Antibody variants against a Bacteroidota dinitrogenase cofactor biosynthesis protein

The target is the dinitrogenase iron-molybdenum cofactor biosynthesis protein from Bacteroidota, shown here as a sequence that may be a single domain of it. The binder is an antibody Fv, a heavy and a light variable domain. Every structure and every binding outcome described here is computed, not measured at the bench. Residues are numbered sequentially along each chain shown, not by an antibody numbering scheme.

Target sequence: MIAITSTGNTLLAGIDKYFARCSYFLLFNETDGSHIFIENNCRTAKENAGLLAVDMLLKKGVRKVISGEFGMKVKSVLDEKKIQMILISDINKTINDIITLLKGK
Starting design, heavy and light chains: VH: EVQLQESGPSLVKPSQTLSLTCSVTGDSVKDDGWSWIRKFPGNKLEYMGYIEMEGDTDYHPSLKSRISITRDTSKNQYYLQLNSVTTEDTATYYCAREELDYWGQGTSVTVSS VL: DIVLTQSPATLSVTPGDSVSLSCRASQSVRNNLHWYQQKSHESPRLLIKYAKTLQSGIPSRFSGSGSGTDFTLSINSVETEDFGMYFCQQFRNGLLTFGGGTKLEIK

Folding the sequences together gives this model.
Amino acid sequence: MIAITSTGNTLLAGIDKYFARCSYFLLFNETDGSHIFIENNCRTAKENAGLLAVDMLLKKGVRKVISGEFGMKVKSVLDEKKIQMILISDINKTINDIITLLKGK
Amino acid sequence: EVQLQESGPSLVKPSQTLSLTCSVTGDSVKDDGWSWIRKFPGNKLEYMGYIEMEGDTDYHPSLKSRISITRDTSKNQYYLQLNSVTTEDTATYYCAREELDYWGQGTSVTVSS
Amino acid sequence: DIVLTQSPATLSVTPGDSVSLSCRASQSVRNNLHWYQQKSHESPRLLIKYAKTLQSGIPSRFSGSGSGTDFTLSINSVETEDFGMYFCQQFRNGLLTFGGGTKLEIK
């Protein structure tokens, strides 16, 4: 399972530069190519939003995360949990662009 | 090129609050994470904490009860407040980008009556 | 807490010598170990990140090796500008710590 940070809940949305406080996550299933958008409920946490987001994604079986950026503490926790981090800093890429690349692998 | 510069008092009395400013050029404070580090007499470095791009803070556990790191993105600055200082807080204080790839020159702070 | 122990505390060498500086972690930090140089009256300078990756602009005479608990910074043919303090730093388990440093000085 791959999680992708998204500014919206459609494939035309852009990658979100925020990991912990992104608007949505797209969960992409590498096995069957399916996907689902989930609203990021950790977005409004007063503190530790990044750690809450990592815990939530782990419970959904996420082993790879794609985001526009990652904070230092989140990087450390993701590395400890052996979750691959993929940085895509081109905010002009759409979620559809990213899924197309993942499917063409 | 990213440049950081610390400013603030060089002398603070015990029990007072130490307040330092880091001014940043060549990068936007809102687009990155920013740290405070200090070097004690005897060359010991201590990482104090940081404020991340998304605005959350994380502090060294030994300082958590008395430290605050904040930022003002309109001034392109971030700040350290350390409450209730003692002579053991005498050190050179550095601001640095989160990756610790760019550091300020450092500012020497003495805590003495 | 992960303690980083650097040895030796002081290393006296003649320019042109090749040297190795040790950093040992009290528990594994995988490759999350980084090296800094601090010359007199200067701020720290990042040399090597993730144990082995040379930072842009750092001379190729510097190299890093190791993983887990035992790490080495090597300087091939020390130059006069290399004298100063060297620190290792780790960031695993959410707590960033520095080693106690090695002073590289002229013999």
């Amino acid at each position: 399972m791959i999680a992708i940070t998204s500014t919206g809940n459609t494939l035309l949305a852009g990658i979100d530069k925020y990991f912990a406080r992104c608007s949505y996550f797209l969960l992409f299933n590498e096995t069957d190519g399916s996907h689902i958008f989930i609203e990021n409920n950790c977005r409004t946490a007063k503190e530790n939003a990044g750690l809450l987001a990592v815990d939530m994604l782990l419970k959904k079986g996420v082993r790879k995360v794609i985001s526009g950026e990652f904070g230092m503490k989140v990087k450390s926790v993701l590395d400890e949990k052996k979750i691959q981090m993929i940085l895509i800093s081109d905010i002009n890429k759409t979620i559809n662009d990213i899924i197309t690349l993942l499917k063409g692998k | 090129e990213v440049q950081l510069q610390e400013s603030g008092p060089s002398l603070v009395k015990p029990s007072q609050t130490l307040s330092l400013t880091c001014s940043v050029t060549g990068d936007s404070v809102k687009d990155d994470g920013w740290s405070w580090i200090r070097k004690f007499p005897g060359n010991k470095l201590e990482y104090m904490g940081y404020i991340e791009m998304e605005g959350d803070t994380d502090y060294h556990p030994s300082l958590k009860s008395r430290i605050s790191i904040t930022r003002d993105t309109s001034k392109n600055q971030y700040y350290l407040q350390l409450n209730s200082v003692t002579t053991e807080d005498t050190a050179t204080y550095y601001c640095a980008r989160e990756e610790l790839d760019y550091w300020g020159q450092g500012t020497s702070v003495t805590v003495s009556s | 807490d992960i303690v980083l122990t650097q040895s030796p505390a002081t290393l006296s060498v003649t320019p042109g010598d090749s040297v190795s500086l040790s950093c040992r972690a009290s528990q594994s930090v995988r490759n999350n170990l980084h090296w800094y140089q601090q010359k007199s009256h200067e701020s720290p300078r990042l040399l090597i990140k993730y144990a082995k990756t040379l930072q842009s602009g750092i001379p190729s005479r510097f190299s890093g090796s190791g993983s887990g608990t035992d790490f080495t910074l090597s300087i091939n043919s020390v130059e006069t500008e290399d004298f100063g303090m060297y620190f290792c730093q780790q960031f695993r388990n959410g707590l960033l710590t520095f080693g106690g440093g090695t002073k590289l000085e002229i013999k």

The starting design sits on a patch with mixed charge. On one side is the target's loop from Lys17 to Arg21, in the middle are Glu69 to Lys75, and beyond them a helix carries Ser76, Asp79 and Glu80. The target's Met72 is the greasy center, touched by heavy Tyr47, Tyr50 and Glu98 and by light Phe91 and Leu96. Around it, opposite charges pair up: heavy Asp31 with the target's Lys17, heavy Asp56 with Arg21, heavy Asp58 with Lys73, light Arg30 with Asp79, and light Arg92 with Glu80. Heavy Met53 and Glu54 cover the Lys17 to Arg21 loop. Each variant below is compared with the template, the best design so far, which at the outset is this one.

The first variant carries three mutations: heavy tyrosine 50 to serine, heavy glutamate 98 to tyrosine, and light phenylalanine 91 to tyrosine. In the template, all three old residues rest on the target's Met72; Tyr50 and Glu98 also hydrogen-bond to the backbone of Lys73 and Met72 respectively, and Phe91 reaches Lys73 and Ser76. The variant comes out behind in the prediction, and the template stays. The model gives no reliable placement for the new side chains, so the loss cannot be assigned to any one of them; serine's small size may leave Met72 less covered.

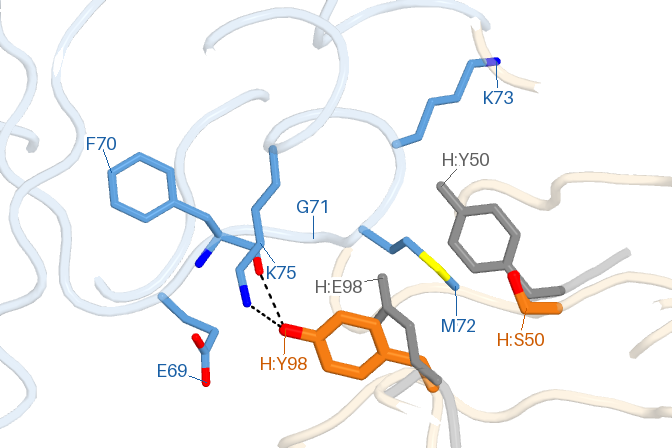
Heavy tyrosine 50 to serine and glutamate 98 to tyrosine, old side chains gray and new ones orange, near the target's Met72 and Lys73 in blue. Throughout, dashed lines are the polar contacts of just the one model drawn; the discussion ignores those that don't recur across predictions.

Next, light arginine 30 to tryptophan. Arg30, in the first light-chain loop, forms a salt bridge and a backbone hydrogen bond with the target's Asp79, though it also sits near the like-charged Lys82. This variant is predicted to bind more weakly, and the template is kept. Tryptophan's position is not dependable in the model, but it carries no charge to answer Asp79, which probably matters.

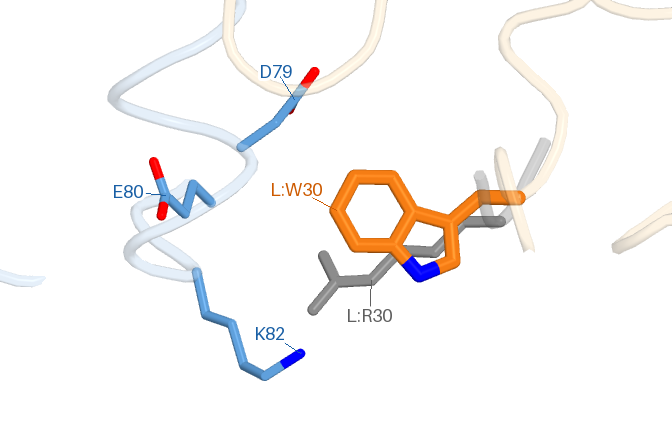
Light arginine 30 to tryptophan, beside the target's Asp79, Glu80 and Lys82.

The same residue is then changed differently: light arginine 30 to tyrosine, from the same template and with the same Asp79 contacts at stake. The predicted effect is again negative, and nothing is carried forward. The new side chain is once more poorly resolved. Tyrosine is smaller than tryptophan and has a hydroxyl, but it too lacks the positive charge, so the same inference fits.

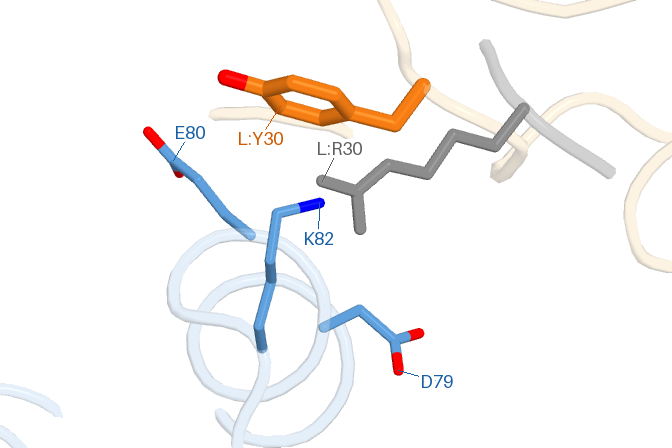
Light arginine 30 to tyrosine, beside the target's Asp79, Glu80 and Lys82.

Another variant combines heavy tyrosine 50 to phenylalanine, heavy glutamate 98 to aspartate, and light leucine 96 to valine. All three old residues lie against the target's Met72, with Tyr50 and Glu98 adding their backbone hydrogen bonds. The combination is predicted to destabilize the complex, leaving the template unchanged. The new contacts cannot be read with confidence. Phenylalanine has no hydroxyl, and aspartate and valine are each shorter than what they replace, so any of the three could contribute.

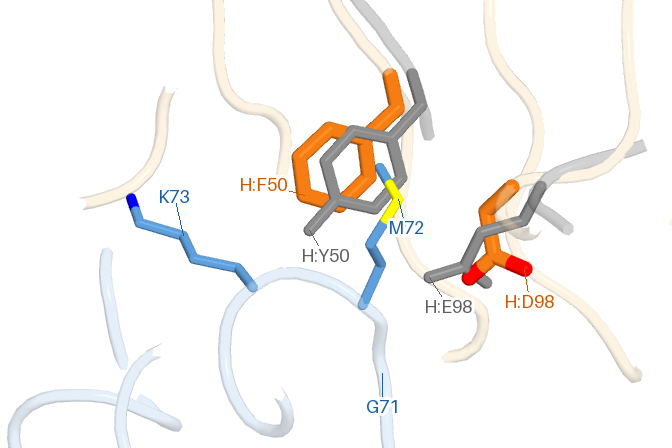
Heavy tyrosine 50 to phenylalanine and glutamate 98 to aspartate, around the target's Gly71, Met72 and Lys73.

Heavy tyrosine 50 to tryptophan comes next, on its own. Tyr50 touches the target's Met72 and hydrogen-bonds to the backbone of Lys73. The variant comes out ahead in the prediction and becomes the new template. Trp50 still covers Met72 but no longer makes the hydrogen bond. The listed contacts therefore do not explain the gain; tryptophan's larger aromatic surface is a possible reason.

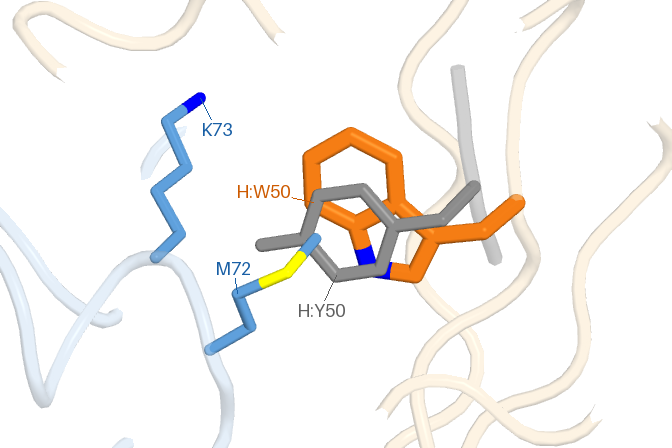
Heavy tyrosine 50 to tryptophan, over the target's Met72 and Lys73.

On this template, heavy methionine 53 becomes tyrosine. Met53, in the second heavy-chain loop, lies against the target's Lys17, Tyr18 and Glu69. The prediction barely separates the variant from the template, which remains in place. Yet the contacts change: Tyr53 hydrogen-bonds to the backbone of Lys17 and Glu69 and extends over Phe70 and Gly71, and heavy Trp50 now reaches Lys73. Light Leu96, meanwhile, loses its contact with Met72, which may offset the benefit.

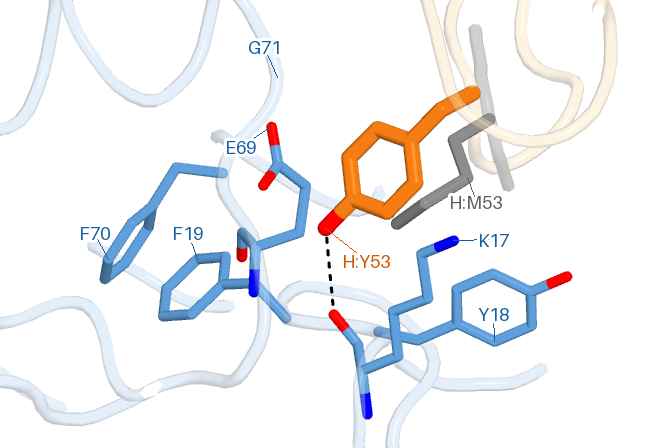
Heavy methionine 53 to tyrosine, near the target's Lys17, Tyr18, Glu69, Phe70 and Gly71.

Light leucine 96 to isoleucine is a subtle swap in the third light-chain loop, where Leu96 rests on the target's Met72. The variant is predicted to bind more weakly, so leucine stays in the template. Ile96 keeps the Met72 contact, and the contacts alone do not account for the drop. The two side chains differ only in shape, which may be enough in a close fit.

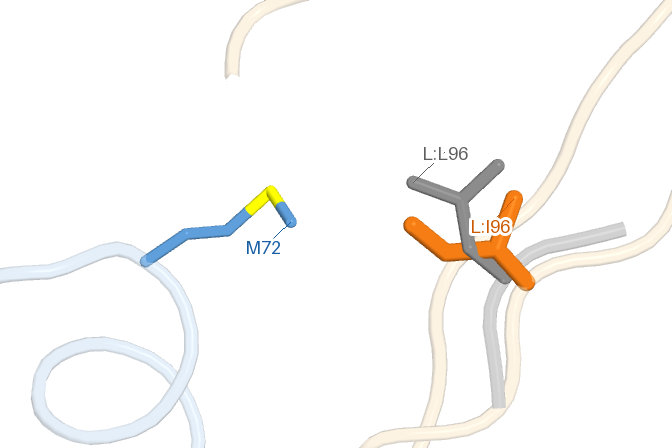
Light leucine 96 to isoleucine, against the target's Met72.

Two heavy-chain mutations follow together: tryptophan 50 to valine and aspartate 58 to glutamine. Trp50 covers the target's Met72, and Asp58 forms a salt bridge with Lys73. The pair falls far behind in the prediction, and the template stands. Neither new side chain is placed reliably. Valine is much smaller than tryptophan and glutamine is uncharged, so both changes are plausible causes, but they are not separated.

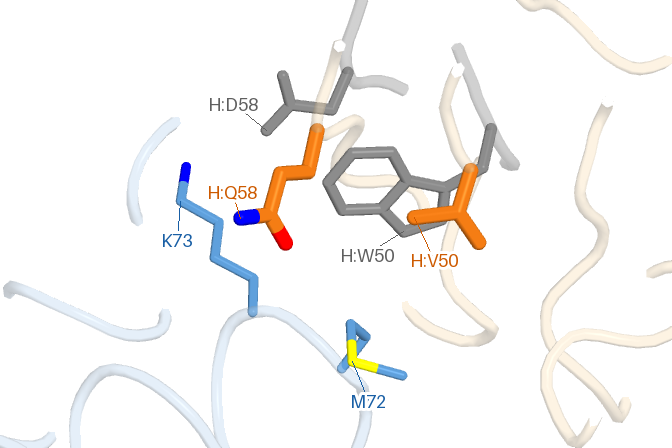
Heavy tryptophan 50 to valine and aspartate 58 to glutamine, near the target's Met72 and Lys73.

Heavy methionine 53 to tyrosine now returns, paired with light phenylalanine 91 to tyrosine. Met53 again touches the target's Lys17, Tyr18 and Glu69, while Phe91 touches Met72, Lys73 and Ser76. Together they are predicted to stabilize the complex, and both enter the template. Tyr53 hydrogen-bonds to the backbone of Lys17, Phe19 and Glu69, Tyr91 keeps the contacts of Phe91, and light Asn93 gains a hydrogen bond from its own backbone to Ser76. Since Tyr53 alone changes little, the gain may come from Tyr91 or from the pairing; Tyr91 is not tested alone.

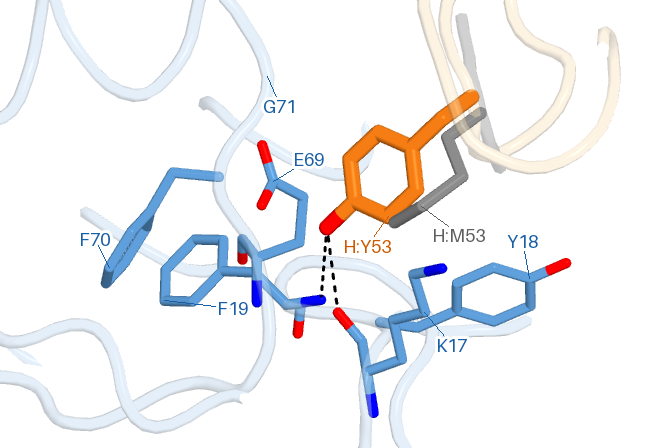
Heavy methionine 53 to tyrosine, near the target's Lys17, Tyr18, Phe19, Glu69 and Phe70.

Heavy tyrosine 53 to phenylalanine tests the hydroxyl directly. Tyr53 hydrogen-bonds to the target's backbone at Lys17, Phe19 and Glu69 and lies across Tyr18, Phe70 and Gly71. The variant comes out behind in the prediction, and Tyr53 is retained. Phe53 still covers Tyr18, Glu69, Phe70 and Gly71, but the hydrogen bonds and the Lys17 contact are gone. Losing the polar group is the likely reason.

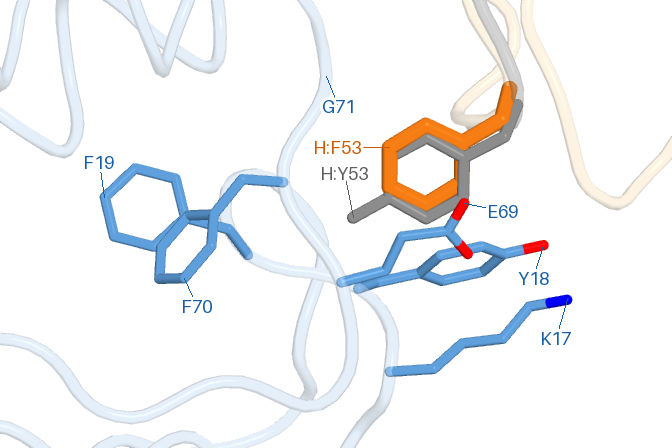
Heavy tyrosine 53 to phenylalanine, near the target's Lys17, Phe19, Glu69 and Phe70.

Light leucine 95 to arginine changes a residue with no lasting contact with the target. The predicted effect is close to nil, and the template is unchanged. Arg95 makes no lasting contact either, though light Asn93 loses its backbone hydrogen bond to the target's Ser76. A side chain that does not engage the target would be expected to have little influence.

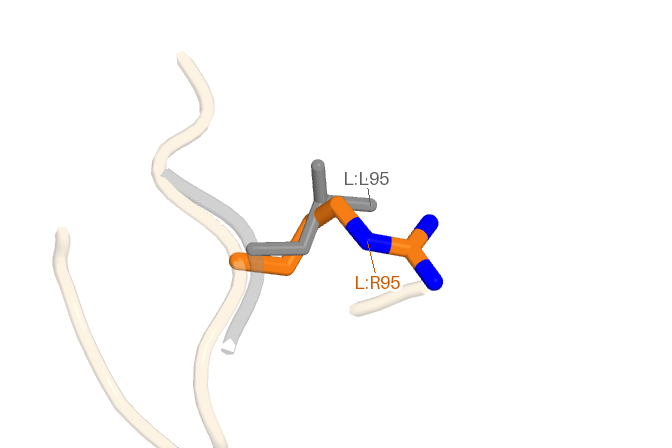
Light leucine 95 to arginine, with no target residue close enough to be drawn.

The arginine appears again beside two heavy-chain mutations: lysine 30 to proline, tryptophan 50 to histidine, and light leucine 95 to arginine. Lys30 and Leu95 have no steady contact with the target, while Trp50 lies over Met72 and Lys73. The trio is predicted to bind more tightly and becomes the template. Pro30 only grazes Lys17 and His50 only grazes Met72, while heavy Glu99 now rests on Met72; Asn93 again loses its bond to Ser76. Arg95 alone is neutral, so the gain more likely involves Pro30, His50 or the combination, and the contacts do not say which.

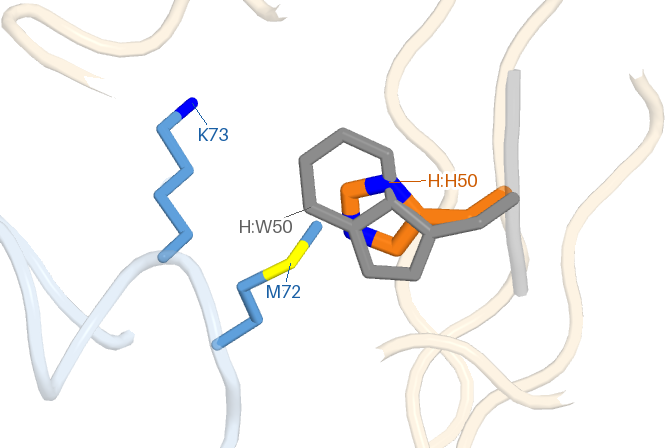
Heavy tryptophan 50 to histidine, near the target's Met72 and Lys73.

A further pair is heavy tyrosine 53 to phenylalanine with light tyrosine 91 to asparagine. Tyr53 holds the target's loop backbone through its hydrogen bonds, and Tyr91 covers Met72, Lys73 and Ser76. The variant lands far behind in the prediction, and the template is kept. The new side chains are not placed dependably. Phe53 is already unfavorable alone, and asparagine lacks an aromatic ring to cover Met72, which may deepen the loss.

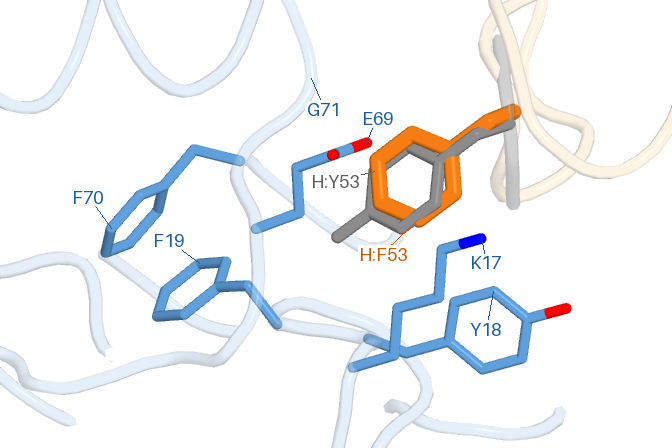
Heavy tyrosine 53 to phenylalanine, near the target's Lys17, Phe19, Glu69 and Phe70.

Heavy glutamate 52 to aspartate shortens an acid that only just reaches the target's Lys73. The variant comes out ahead in the prediction and is adopted as the template. Asp52 has no steady contact with the target. Heavy Glu54 gains contact with Arg21, while light Arg30 loses its hydrogen bond to the backbone of Asp79. These mixed changes do not clearly explain the improvement.

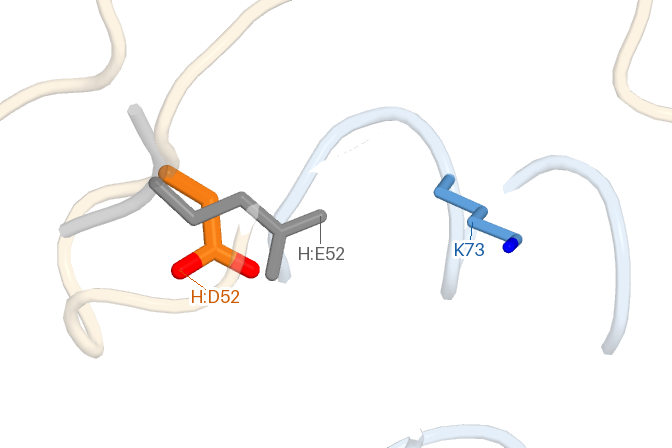
Heavy glutamate 52 to aspartate, near the target's Lys73.

Heavy glutamate 99 to leucine affects the third heavy-chain loop, where Glu99 touches the target's Met72 and forms a salt bridge with Lys75. This mutation is predicted to weaken binding severely, and glutamate stays. Leu99 keeps the Met72 contact, and heavy Glu54 and Asp56 pick up new hydrogen bonds elsewhere, but the salt bridge is lost. An uncharged side chain opposite Lys75 is the probable fault.

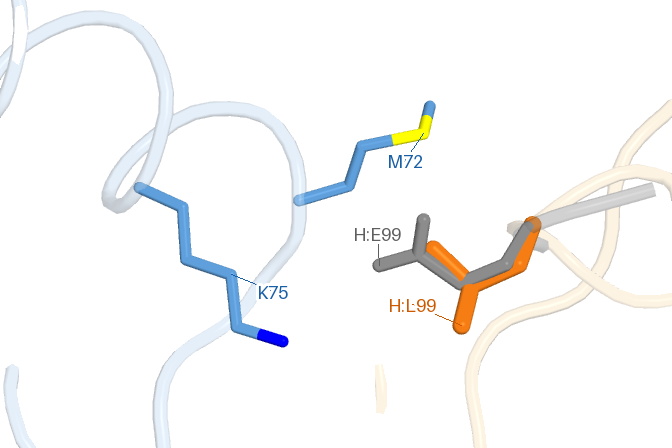
Heavy glutamate 99 to leucine, near the target's Met72 and Lys75.

Heavy glutamate 54 to aspartate keeps the charge but shortens the side chain. Glu54 lies along the target's Tyr18, Phe19, Ala20 and Arg21 and hydrogen-bonds to the backbone of the last three. The predicted effect is strongly negative, so the template does not change. Asp54 touches only Tyr18 and Arg21 and makes none of those hydrogen bonds, although heavy Asp56 gains some to the backbone of Ala49 and Gly50. The shorter acid probably cannot reach as far.

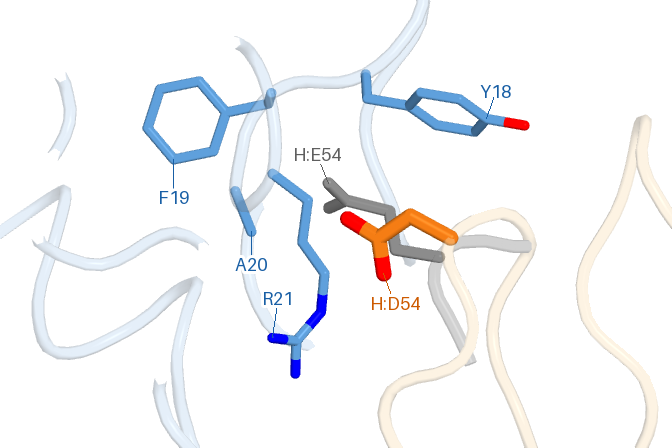
Heavy glutamate 54 to aspartate, along the target's Tyr18, Phe19, Ala20 and Arg21.

Three mutations come together here: heavy glutamate 99 to aspartate, light tyrosine 91 to histidine, and light arginine 92 to proline. Glu99 pairs with the target's Lys75, Tyr91 covers Met72, Lys73 and Ser76, and Arg92 pairs with Glu80. The combination is predicted to destabilize the complex by a wide margin, and the template stands. No new contact can be read with confidence. Proline cannot replace arginine's charge opposite Glu80, but the other two changes may share the blame.

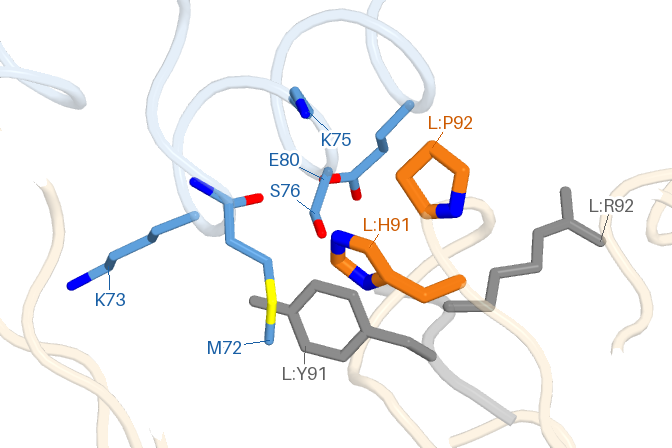
Light tyrosine 91 to histidine and arginine 92 to proline, near the target's Met72, Lys73, Ser76 and Glu80.

Heavy tyrosine 53 to tryptophan puts a larger ring where Tyr53 hydrogen-bonds to the target's backbone at Lys17, Phe19 and Glu69 and covers Tyr18, Phe70 and Gly71. The variant is predicted to bind far more weakly, and Tyr53 remains. Trp53 touches Lys17, Tyr18 and Glu69 but loses the hydrogen bonds and the reach to Phe70 and Gly71; heavy Asp31 also loses its salt bridge with Lys17. The extra bulk seems poorly accommodated here.

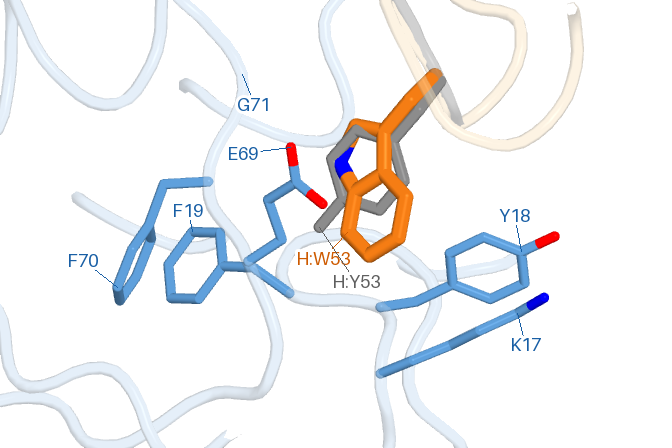
Heavy tyrosine 53 to tryptophan, near the target's Lys17, Tyr18, Glu69, Phe70 and Gly71.

The best design overall is therefore the template set by heavy Asp52. Compared with the start, it carries heavy Pro30, His50, Asp52 and Tyr53 and light Tyr91 and Arg95, and it is predicted to bind far more tightly.

Final design, heavy and light chains: VH: EVQLQESGPSLVKPSQTLSLTCSVTGDSVPDDGWSWIRKFPGNKLEYMGHIDYEGDTDYHPSLKSRISITRDTSKNQYYLQLNSVTTEDTATYYCAREELDYWGQGTSVTVSS VL: DIVLTQSPATLSVTPGDSVSLSCRASQSVRNNLHWYQQKSHESPRLLIKYAKTLQSGIPSRFSGSGSGTDFTLSINSVETEDFGMYFCQQYRNGRLTFGGGTKLEIK

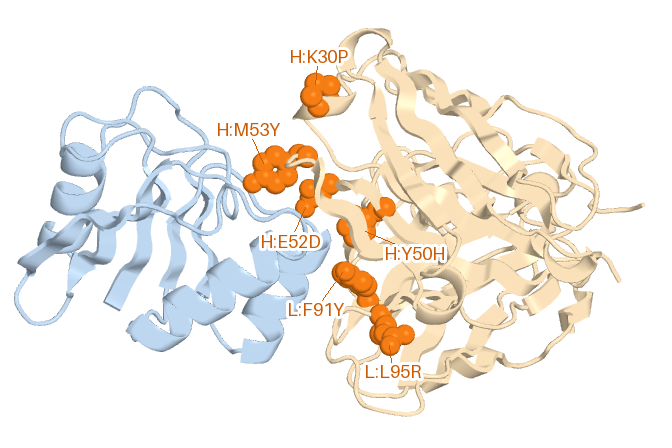
The whole final complex, target pale blue and binder pale orange, with the side chains that differ from the start as orange spheres.

What the predictions favor is a binder that matches this target's charges and holds its loop backbone. Heavy position 53 wants tyrosine: phenylalanine and tryptophan both lose its hydrogen bonds and fare worse, though methionine is about equal in an earlier template. Heavy 54 wants the full length of glutamate along Phe19 to Arg21. Heavy 99 wants an acid facing Lys75, with glutamate the safe choice, since aspartate is seen only within a losing group. Light 30 wants arginine opposite Asp79, as neither aromatic replacement holds up.

Other positions are less certain. Light 92 arginine and heavy 58 aspartate pair with Glu80 and Lys73, and heavy 98 glutamate holds the backbone of Met72, but each is changed only alongside other mutations. Light 91 seems to suit an aromatic side chain over Met72, and light 96 prefers leucine to isoleucine. Heavy 50 is harder to read: tryptophan improves on tyrosine, and histidine then arrives within a better combination. Heavy 52 favors aspartate for reasons the contacts do not show, and light 95 tolerates arginine.

The main things to avoid are an uncharged side chain where a salt bridge exists, a shorter acid at heavy 54, and extra bulk at heavy 53. Keeping a contact with Met72 is not enough by itself, as heavy Leu99 and light Ile96 both show in the predictions.